# Reshaping a nanobody's interface with a cupin domain

The target is a cupin type-2 domain-containing protein from the Microgenomates group.

Target sequence: MFQKNFFKKGESREVIIEVIKKEGFAPLLFTDEPKYIYSLHQHPATKLLVCLEGSMEVEVNSEKFKFEAGDKLIIPGNTPHSAVVGDKGCIFFWSEKVI

Starting nanobody, numbered sequentially along the chain: QVQLVESGGGLVQAGDSLRLSCAASGRDFRNYYQGWFRQALGKEREFVAVISLRVDWTYYTDSVKGRFTISRDNAKNTVYLQMNSLKPEDTAVYYCARWWPGRALDDVSPGEDDYWGQGTQVTVSS

Predicted structure:
Amino acid sequence: MFQKNFFKKGESREVIIEVIKKEGFAPLLFTDEPKYIYSLHQHPATKLLVCLEGSMEVEVNSEKFKFEAGDKLIIPGNTPHSAVVGDKGCIFFWSEKVI
Amino acid sequence: QVQLVESGGGLVQAGDSLRLSCAASGRDFRNYYQGWFRQALGKEREFVAVISLRVDWTYYTDSVKGRFTISRDNAKNTVYLQMNSLKPEDTAVYYCARWWPGRALDDVSPGEDDYWGQGTQVTVSS
């Protein structure tokens, strides 16, 4: 499930982390260089992603999303996905379901 | 098998500059990123800055943007952190590290494939 602009501009990382935790996930911080490719893969666990800076083009079940700062994306377990990091890199939370 | 050796730490006054160096030796065909973390007394280690070893790309934590500059010299296999306008809150042990895509910056678990230096102390008095 992709939610454009779920967080408002300038929202603090502390607030974002608290929202992620309240949804039952444990956030981990990632940074990646421009144009890095996460090849097509899947995993059993549901993941929650929040973009903090930059962008990625994310493909989930053959549907493409422009994942930008403030956006939230939930990738259900066992769902094929891939990503290409945007031209300015990407800073994002990648979160695993705790429960 | 990569070894990272930091140098350039020291005691300075607020407003001063320091330049940290991190020389890498050995072979490494996997890691994409080299950067700096810091750990102040009684606090968790935190990310400071990263440079890509492959492309022209850097990223900085918000508290150092505009003051710190990370750079690399590939001929010397060395990454630098130029720290300008130092503040007392920059006081910490600074660690150099190398890591790969898909390695979380705030993961405290030991990574068998990432490499860390021994650290260099930076102390900024007011």

All structures and binding effects described here come from computation, and none has been measured.

## CDR1 and CDR3 near the target's Tyr36

The first trial puts threonine in place of both Tyr32 and Gly102 of the nanobody. Predicted affinity stands far below that of the starting sequence, our initial working design. Tyr32 rests against the target's Tyr36, while Gly102 grazes its Phe30, Asp32 and Tyr38. The variant has no reliable binding pose, perhaps because one threonine gives up ring contact while the other crowds the loop.

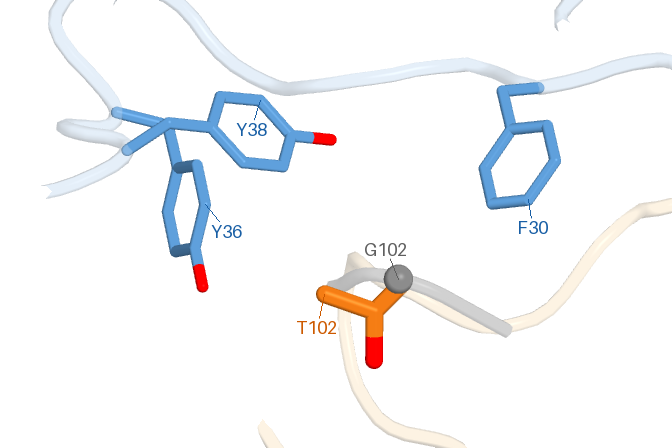
Threonine in place of Gly102, with the old residue in gray, the new in orange and the target's Phe30, Tyr36 and Tyr38 in blue. Each close-up shows one of several predicted models, with close polar atoms joined by dashes; the description keeps to bonds found in a majority of the models.

## Trp57 and the CDR3 contacts along the target's strand

Next come phenylalanine in place of Trp57 and tyrosine in place of Leu105. This variant's modelled binding badly underperforms the working design, and its placement is uncertain. Trp57 covers the target from Thr31 to Pro34 and hydrogen-bonds to the backbone of Lys88, which phenylalanine's side chain cannot do. Leu105 pairs backbones with the target's Leu29 and nestles against Leu29 and Thr31, where tyrosine may fit poorly.

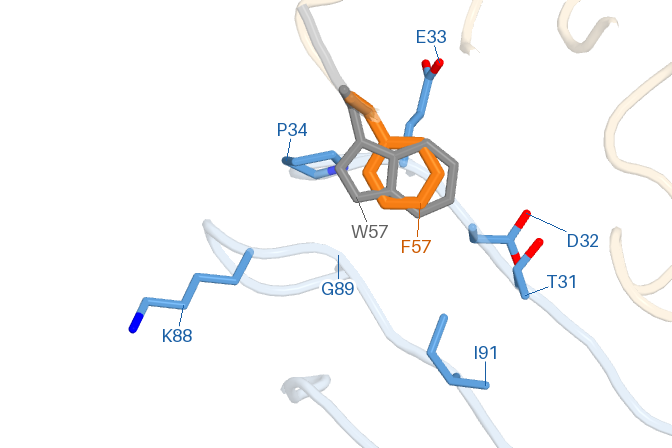
Phenylalanine in place of Trp57, overlaid on the earlier pose near the target's Thr31 to Pro34 and Lys88.

Phenylalanine in place of Trp57, now paired with tyrosine in place of Asp106, seems strongly unfavorable to predicted binding. Asp106 lies against the target's Leu28 and Leu29 and hydrogen-bonds to the Leu29 backbone. No dependable pose emerges. The smaller ring at 57 is a shared suspect, although it is never tested alone.

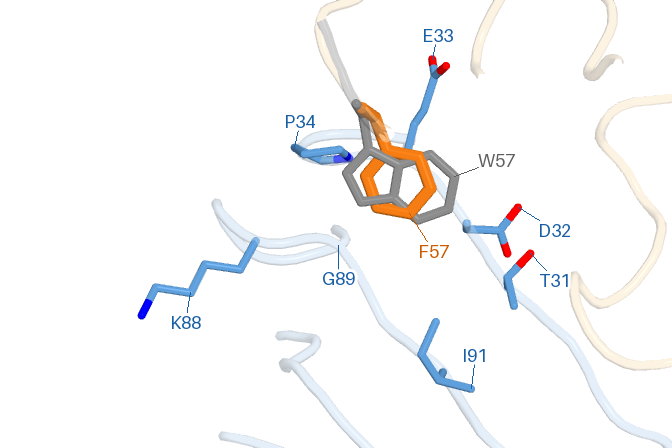
Phenylalanine in place of Trp57, set on the earlier pose beside the target's Glu33, Pro34 and Ile91.

With asparagine in place of Ser52, valine in place of Ala104, tryptophan in place of Leu105 and isoleucine in place of Asp106, computed affinity falls far below the working design's. Ser52 hydrogen-bonds to the target's Glu33, and Ala104 tucks against its Leu28 and Phe30. The complex is left unresolved, possibly because CDR3 becomes too bulky to lie along that strand.

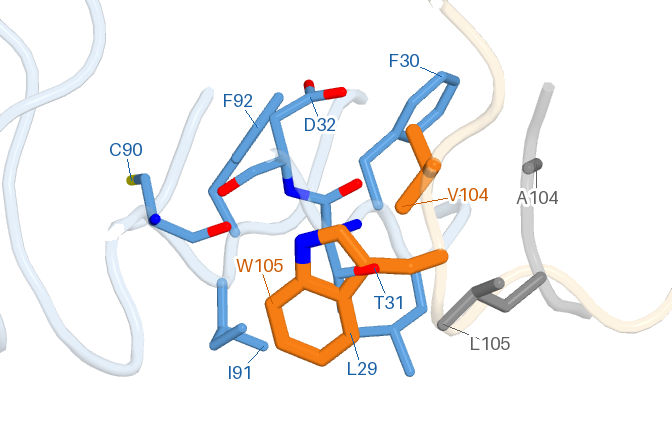
Tryptophan in place of Leu105 and valine in place of Ala104, overlaid on the earlier pose near the target's Leu29, Phe30 and Thr31.

The following trial combines arginine in place of Tyr32, phenylalanine in place of Trp57, tyrosine in place of Asp106 and alanine in place of Gly111. Its predicted binding trails the working design by a wide margin, with no trustworthy pose. Gly111 has no steady contact, and Tyr32 touches the target's Tyr36. Evidently these changes do not rescue the pair at 57 and 106.

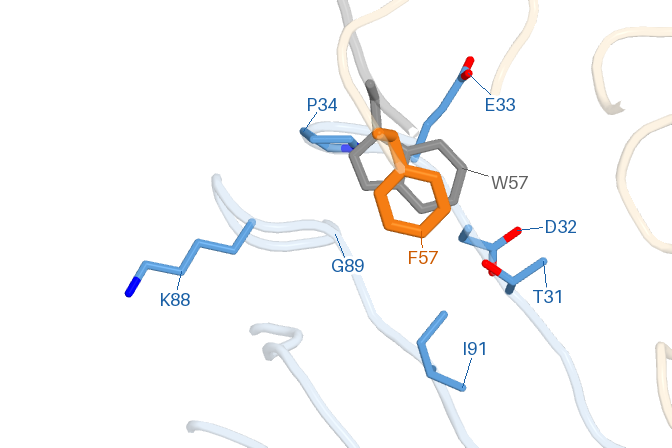
Phenylalanine in place of Trp57, with the target's Thr31 to Pro34, Lys88 and Ile91.

## Around the target's Glu33

Glutamine in place of Tyr33 and leucine in place of Pro101 appear very unfavorable to modelled binding. Tyr33 hydrogen-bonds to the target's Asp32 and the backbone of Glu33, and also leans on Glu33. Pro101 meets the target's Tyr36. The variant finds no clear position, perhaps because flexible side chains replace rigid rings.

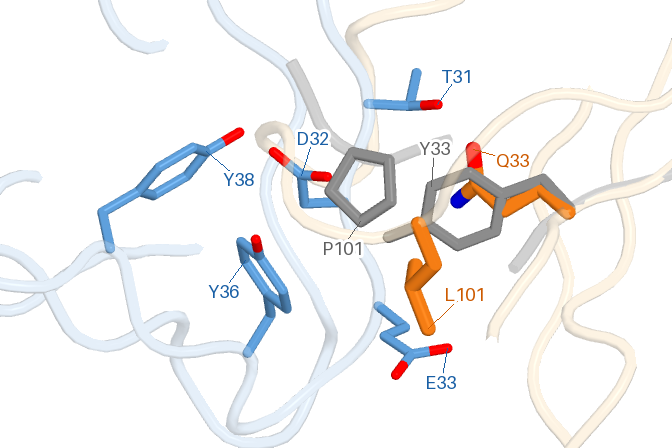
Leucine in place of Pro101 and glutamine in place of Tyr33, overlaid on the earlier pose near the target's Asp32, Glu33 and Tyr36.

Expected affinity is far below the working design's with methionine in place of Val55, alanine in place of Tyr59, threonine in place of Pro101 and glycine in place of Leu105. Val55 sits against the target's Glu33, while Tyr59 hydrogen-bonds to its Arg13 and Glu53 and contacts Ile91. No convincing pose remains. Alanine and glycine strip away contact surface, which may be part of the reason.

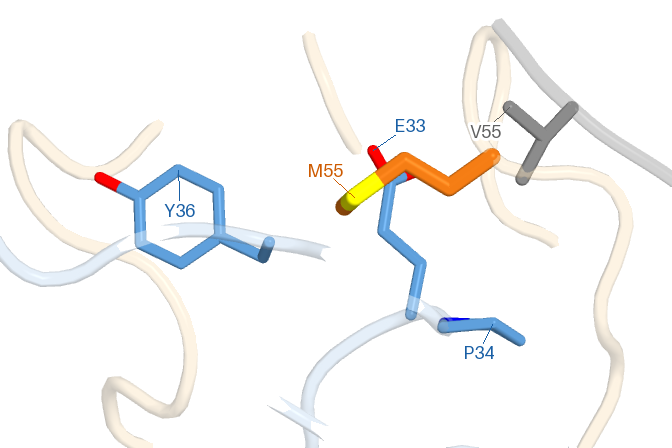
Methionine in place of Val55, set on the earlier pose beside the target's Glu33, Pro34 and Tyr36.

## The CDR2 and CDR3 flanks

Another trial brings alanine in place of Val50, tryptophan in place of Tyr59, glutamine in place of Gly102 and lysine in place of Asp106. Its computed binding greatly underperforms the working design, and its pose is uncertain. Val50 only brushes the target's Thr31. Likelier causes include added bulk at 59 and 102, or lysine's inability to accept a hydrogen bond from the target's Leu29 backbone as aspartate can.

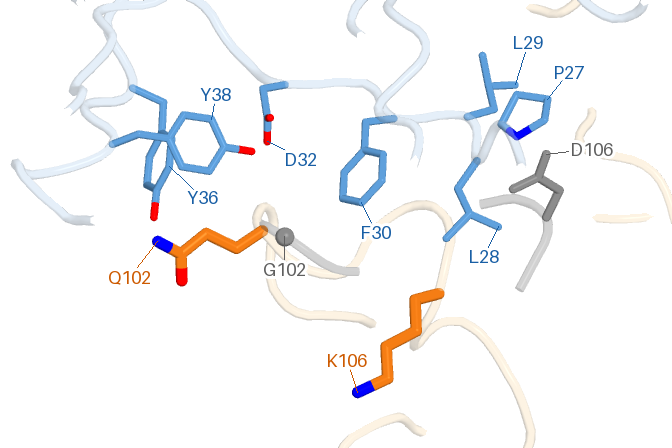
Glutamine in place of Gly102 and lysine in place of Asp106, overlaid on the earlier pose near the target's Leu28, Leu29, Phe30 and Asp32.

Glutamine in place of Arg103 with phenylalanine in place of Asp106 looks highly unfavorable to predicted binding. Arg103 only skims the target's Phe30, so its contacts say little about why the variant lacks a credible pose. Phenylalanine removes the polar group at 106, suggesting that greasiness is no substitute for hydrogen bonding, even beside the target's leucines.

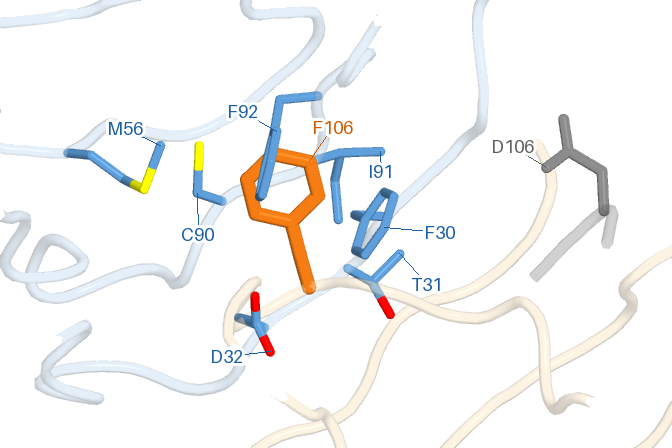
Phenylalanine in place of Asp106, set on the earlier pose near the target's Phe30, Thr31 and Phe92.

With lysine in place of Arg54 and valine in place of Tyr59, predicted affinity stands above that of the working design. Lysine preserves the salt bridge to the target's Glu33. Valine keeps contact with its Ile91 but gives up the hydrogen bonds to Arg13 and Glu53.

Elsewhere, the Gly102 backbone gains a hydrogen bond to the target's Asp32. Tyr32 leaves the target's Tyr36, Trp57 loses its bond to Lys88, and Asp106 loosens from Leu29. With these losses, the contacts do not readily explain the gain, and neither substitution can claim it alone. Both enter the working design.

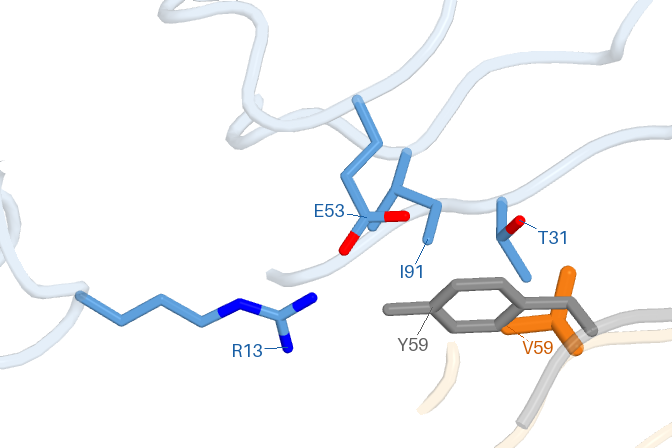
Valine in place of Tyr59, with the target's Arg13, Thr31, Glu53 and Ile91.

## The Asp32 and Glu33 patch and its surroundings

The variant with phenylalanine in place of Tyr33 and tyrosine in place of Arg103 is predicted to bind far less well than the new working design. It has no dependable pose. Phenylalanine keeps the ring that lies against the target's Asp32 and Glu33 but lacks the hydroxyl available for hydrogen bonding there. That is a plausible cause, though the change at 103, beside the target's Phe30, may also matter.

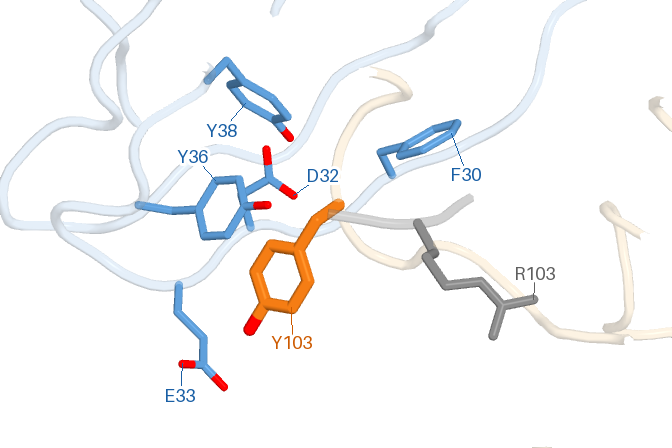
Tyrosine in place of Arg103, with the target's Phe30, Asp32 and Tyr38.

Histidine in place of Tyr32, arginine in place of Lys54, tyrosine in place of Val59 and glutamate in place of Asp106 together seem favorable to predicted binding. His32 hydrogen-bonds to the target's Glu33, where tyrosine had no steady contact. Glu106 rests on the target's Leu28 and bonds to the Leu29 backbone, both of which aspartate was only grazing, so its extra reach may help.

The other substitutions restore starting residues. Tyr59 bonds to the target's Arg13 and contacts Thr31 and Ile91, while Arg54 makes no lasting contact, so the salt bridge is gone. Trp57 regains its bond to the target's Lys88 and reaches Ile91. Tyr33 trades its contacts with Asp32 for a bond to the Thr31 backbone. The whole set is carried forward, with no single change isolated as the cause.

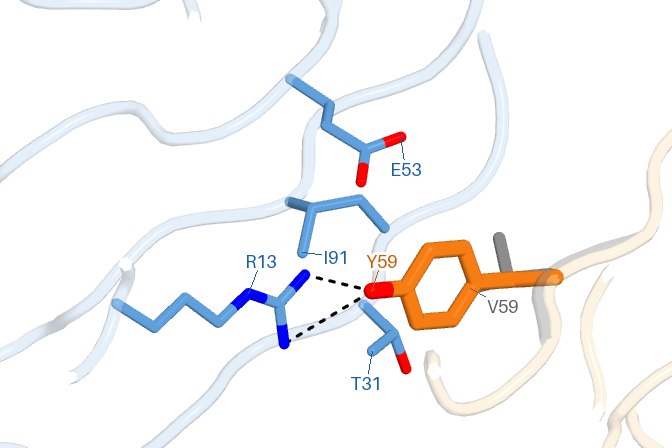
Tyrosine in place of Val59, with the target's Arg13, Thr31, Glu53 and Ile91.

## CDR3 beside the target's Leu29 and Phe30

After introducing asparagine in place of Ala104 and aspartate in place of Leu105, modelled affinity sits far below the working design's. Ala104 touches the target's Leu28 and Phe30, and Leu105 lies against Thr31 while pairing backbones with Leu29. The variant cannot be placed reliably, perhaps because burying polar groups on this largely nonpolar surface is costly.

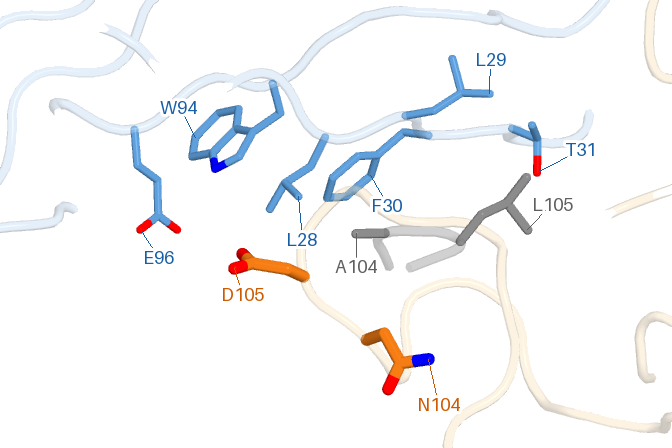
Aspartate in place of Leu105 and asparagine in place of Ala104, overlaid on the earlier pose along the target's Leu28 to Thr31.

With lysine in place of Arg103 and tryptophan in place of Leu105, computed binding falls well short of the working design, and no clear pose forms. Lysine keeps the charge of Arg103, which lightly touches the target's Leu29, Phe30 and Asp32. Suspicion therefore leans toward tryptophan, whose bulk could disturb the backbone pairing with Leu29.

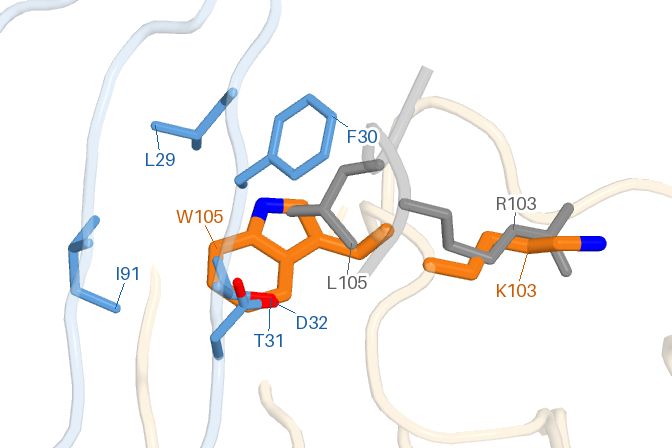
Tryptophan in place of Leu105 and lysine in place of Arg103, set on the earlier pose beside the target's Leu29 to Asp32.

## Gly102 and its neighbors across the interface

Asparagine in place of Tyr33, serine in place of Tyr59, glutamate in place of Gly102 and isoleucine in place of Arg103 appear strongly unfavorable to predicted binding. The pose is unresolved. Shorter side chains may miss the tyrosines' partners on the target, including Thr31, Glu33 and Arg13. Glutamate also brings negative charge to where Gly102 bonds with the target's acidic Asp32.

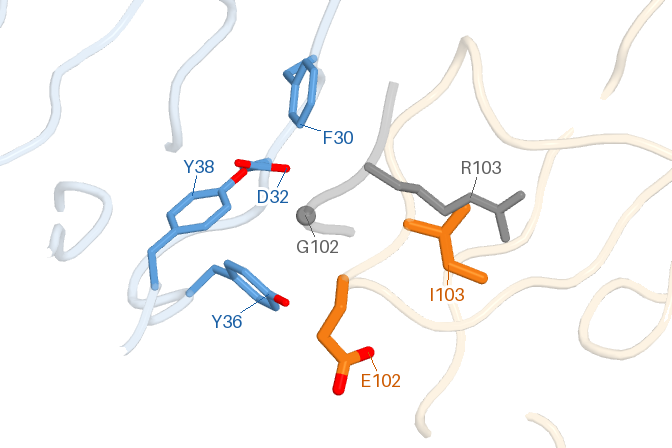
Glutamate in place of Gly102 and isoleucine in place of Arg103, overlaid on the earlier pose near the target's Phe30, Asp32 and Tyr38.

Expected affinity with serine in place of Trp57 and isoleucine in place of Gly102 is far below the working design's, with no convincing pose. Serine cannot span the target's Thr31 to Pro34 and Ile91 as tryptophan does. Isoleucine may also obstruct the loop's close approach to the target's Asp32.

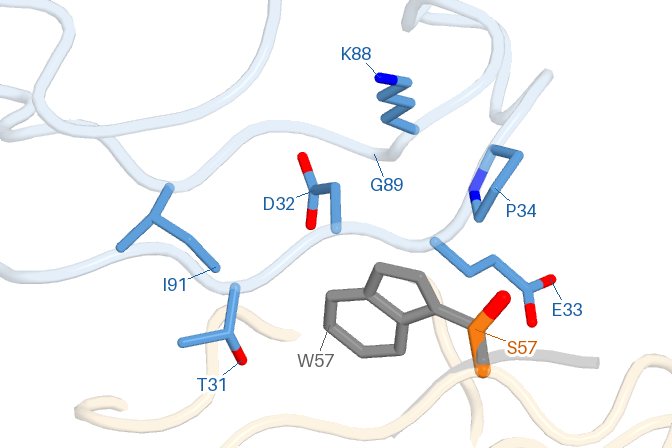
Serine in place of Trp57, set on the earlier pose near the target's Thr31 to Pro34, Lys88 and Ile91.

Methionine in place of Tyr59, asparagine in place of Pro101, isoleucine in place of Gly102 and alanine in place of Glu106 give modelled binding that badly underperforms the working design. Its position is uncertain. The side chains that hydrogen-bond to the target's Arg13 and Leu29 are gone, as is the proline against its Glu33 and Tyr36. Replacing neighboring proline and glycine residues could also reshape CDR3.

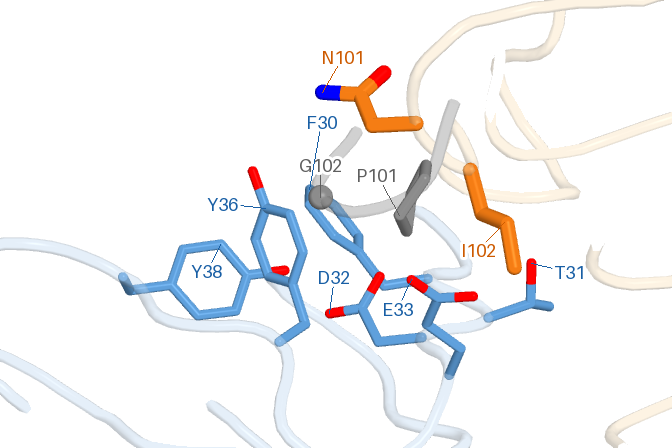
Asparagine in place of Pro101 and isoleucine in place of Gly102, overlaid on the earlier pose near the target's Asp32, Glu33 and Tyr36.

Methionine in place of Pro101, serine in place of Gly102, leucine in place of Arg103 and tyrosine in place of Glu106 seem very unfavorable to computed binding. No reliable pose emerges. The loop may lose the shape that presents Gly102 to the target's Asp32, and tyrosine may not reproduce glutamate's bond to the Leu29 backbone.

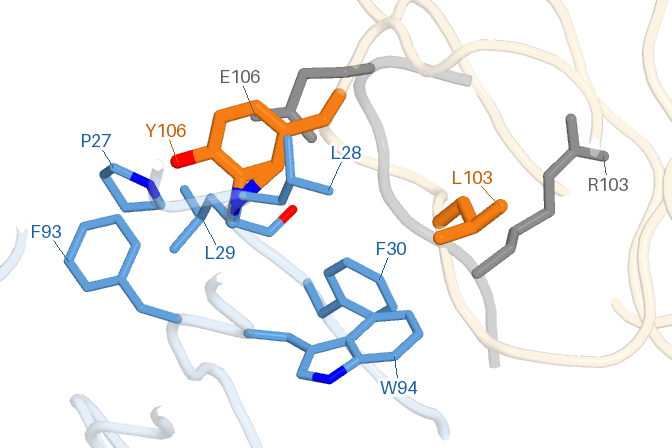
Tyrosine in place of Glu106 and leucine in place of Arg103, with the target's Leu28, Leu29 and Phe30.

## What this target wants from a binder

The best design differs from the start only by histidine in place of Tyr32 and glutamate in place of Asp106. It has a confidently modelled interface and far better predicted binding.

Final sequence: QVQLVESGGGLVQAGDSLRLSCAASGRDFRNHYQGWFRQALGKEREFVAVISLRVDWTYYTDSVKGRFTISRDNAKNTVYLQMNSLKPEDTAVYYCARWWPGRALEDVSPGEDDYWGQGTQVTVSS

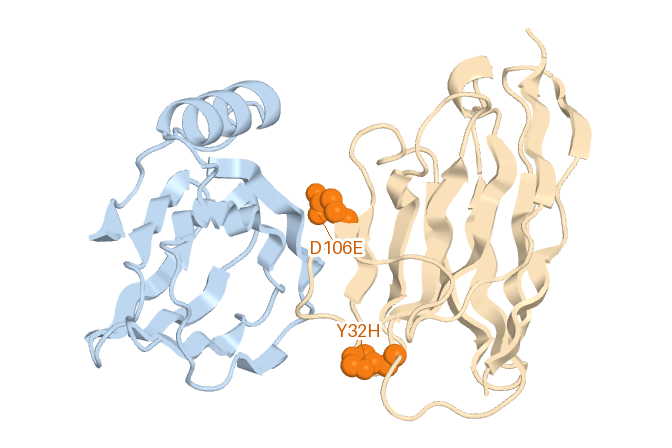
The final complex, with the target in pale blue, the nanobody in pale orange and the side chains that differ from the start as orange spheres.

The predictions favor hydrogen-bonding side chains around the target's Glu33, supplied by the binder's His32, Tyr33 and Ser52, with Val55 alongside. They favor a broad tryptophan at 57, covering the target's Thr31 to Pro34 and bonding to the Lys88 backbone. Position 59 contacts the target's Ile91 as either tyrosine or valine, and a salt bridge from 54 appears dispensable. In the framework, Lys65 pairs with the target's Glu53 while Asp62 places a like charge nearby, but neither is varied.

In CDR3, the predictions favor Pro101 and Gly102 for the approach to the target's Asp32, a small nonpolar residue at 104, leucine at 105 and an acidic side chain at 106, with glutamate in the best design. They disfavor shrinking Trp57, replacing Tyr33 or Arg103, adding a side chain at 102, or putting large rings at 105 and 106. Because every trial changes several residues together, these preferences remain inferences from combinations.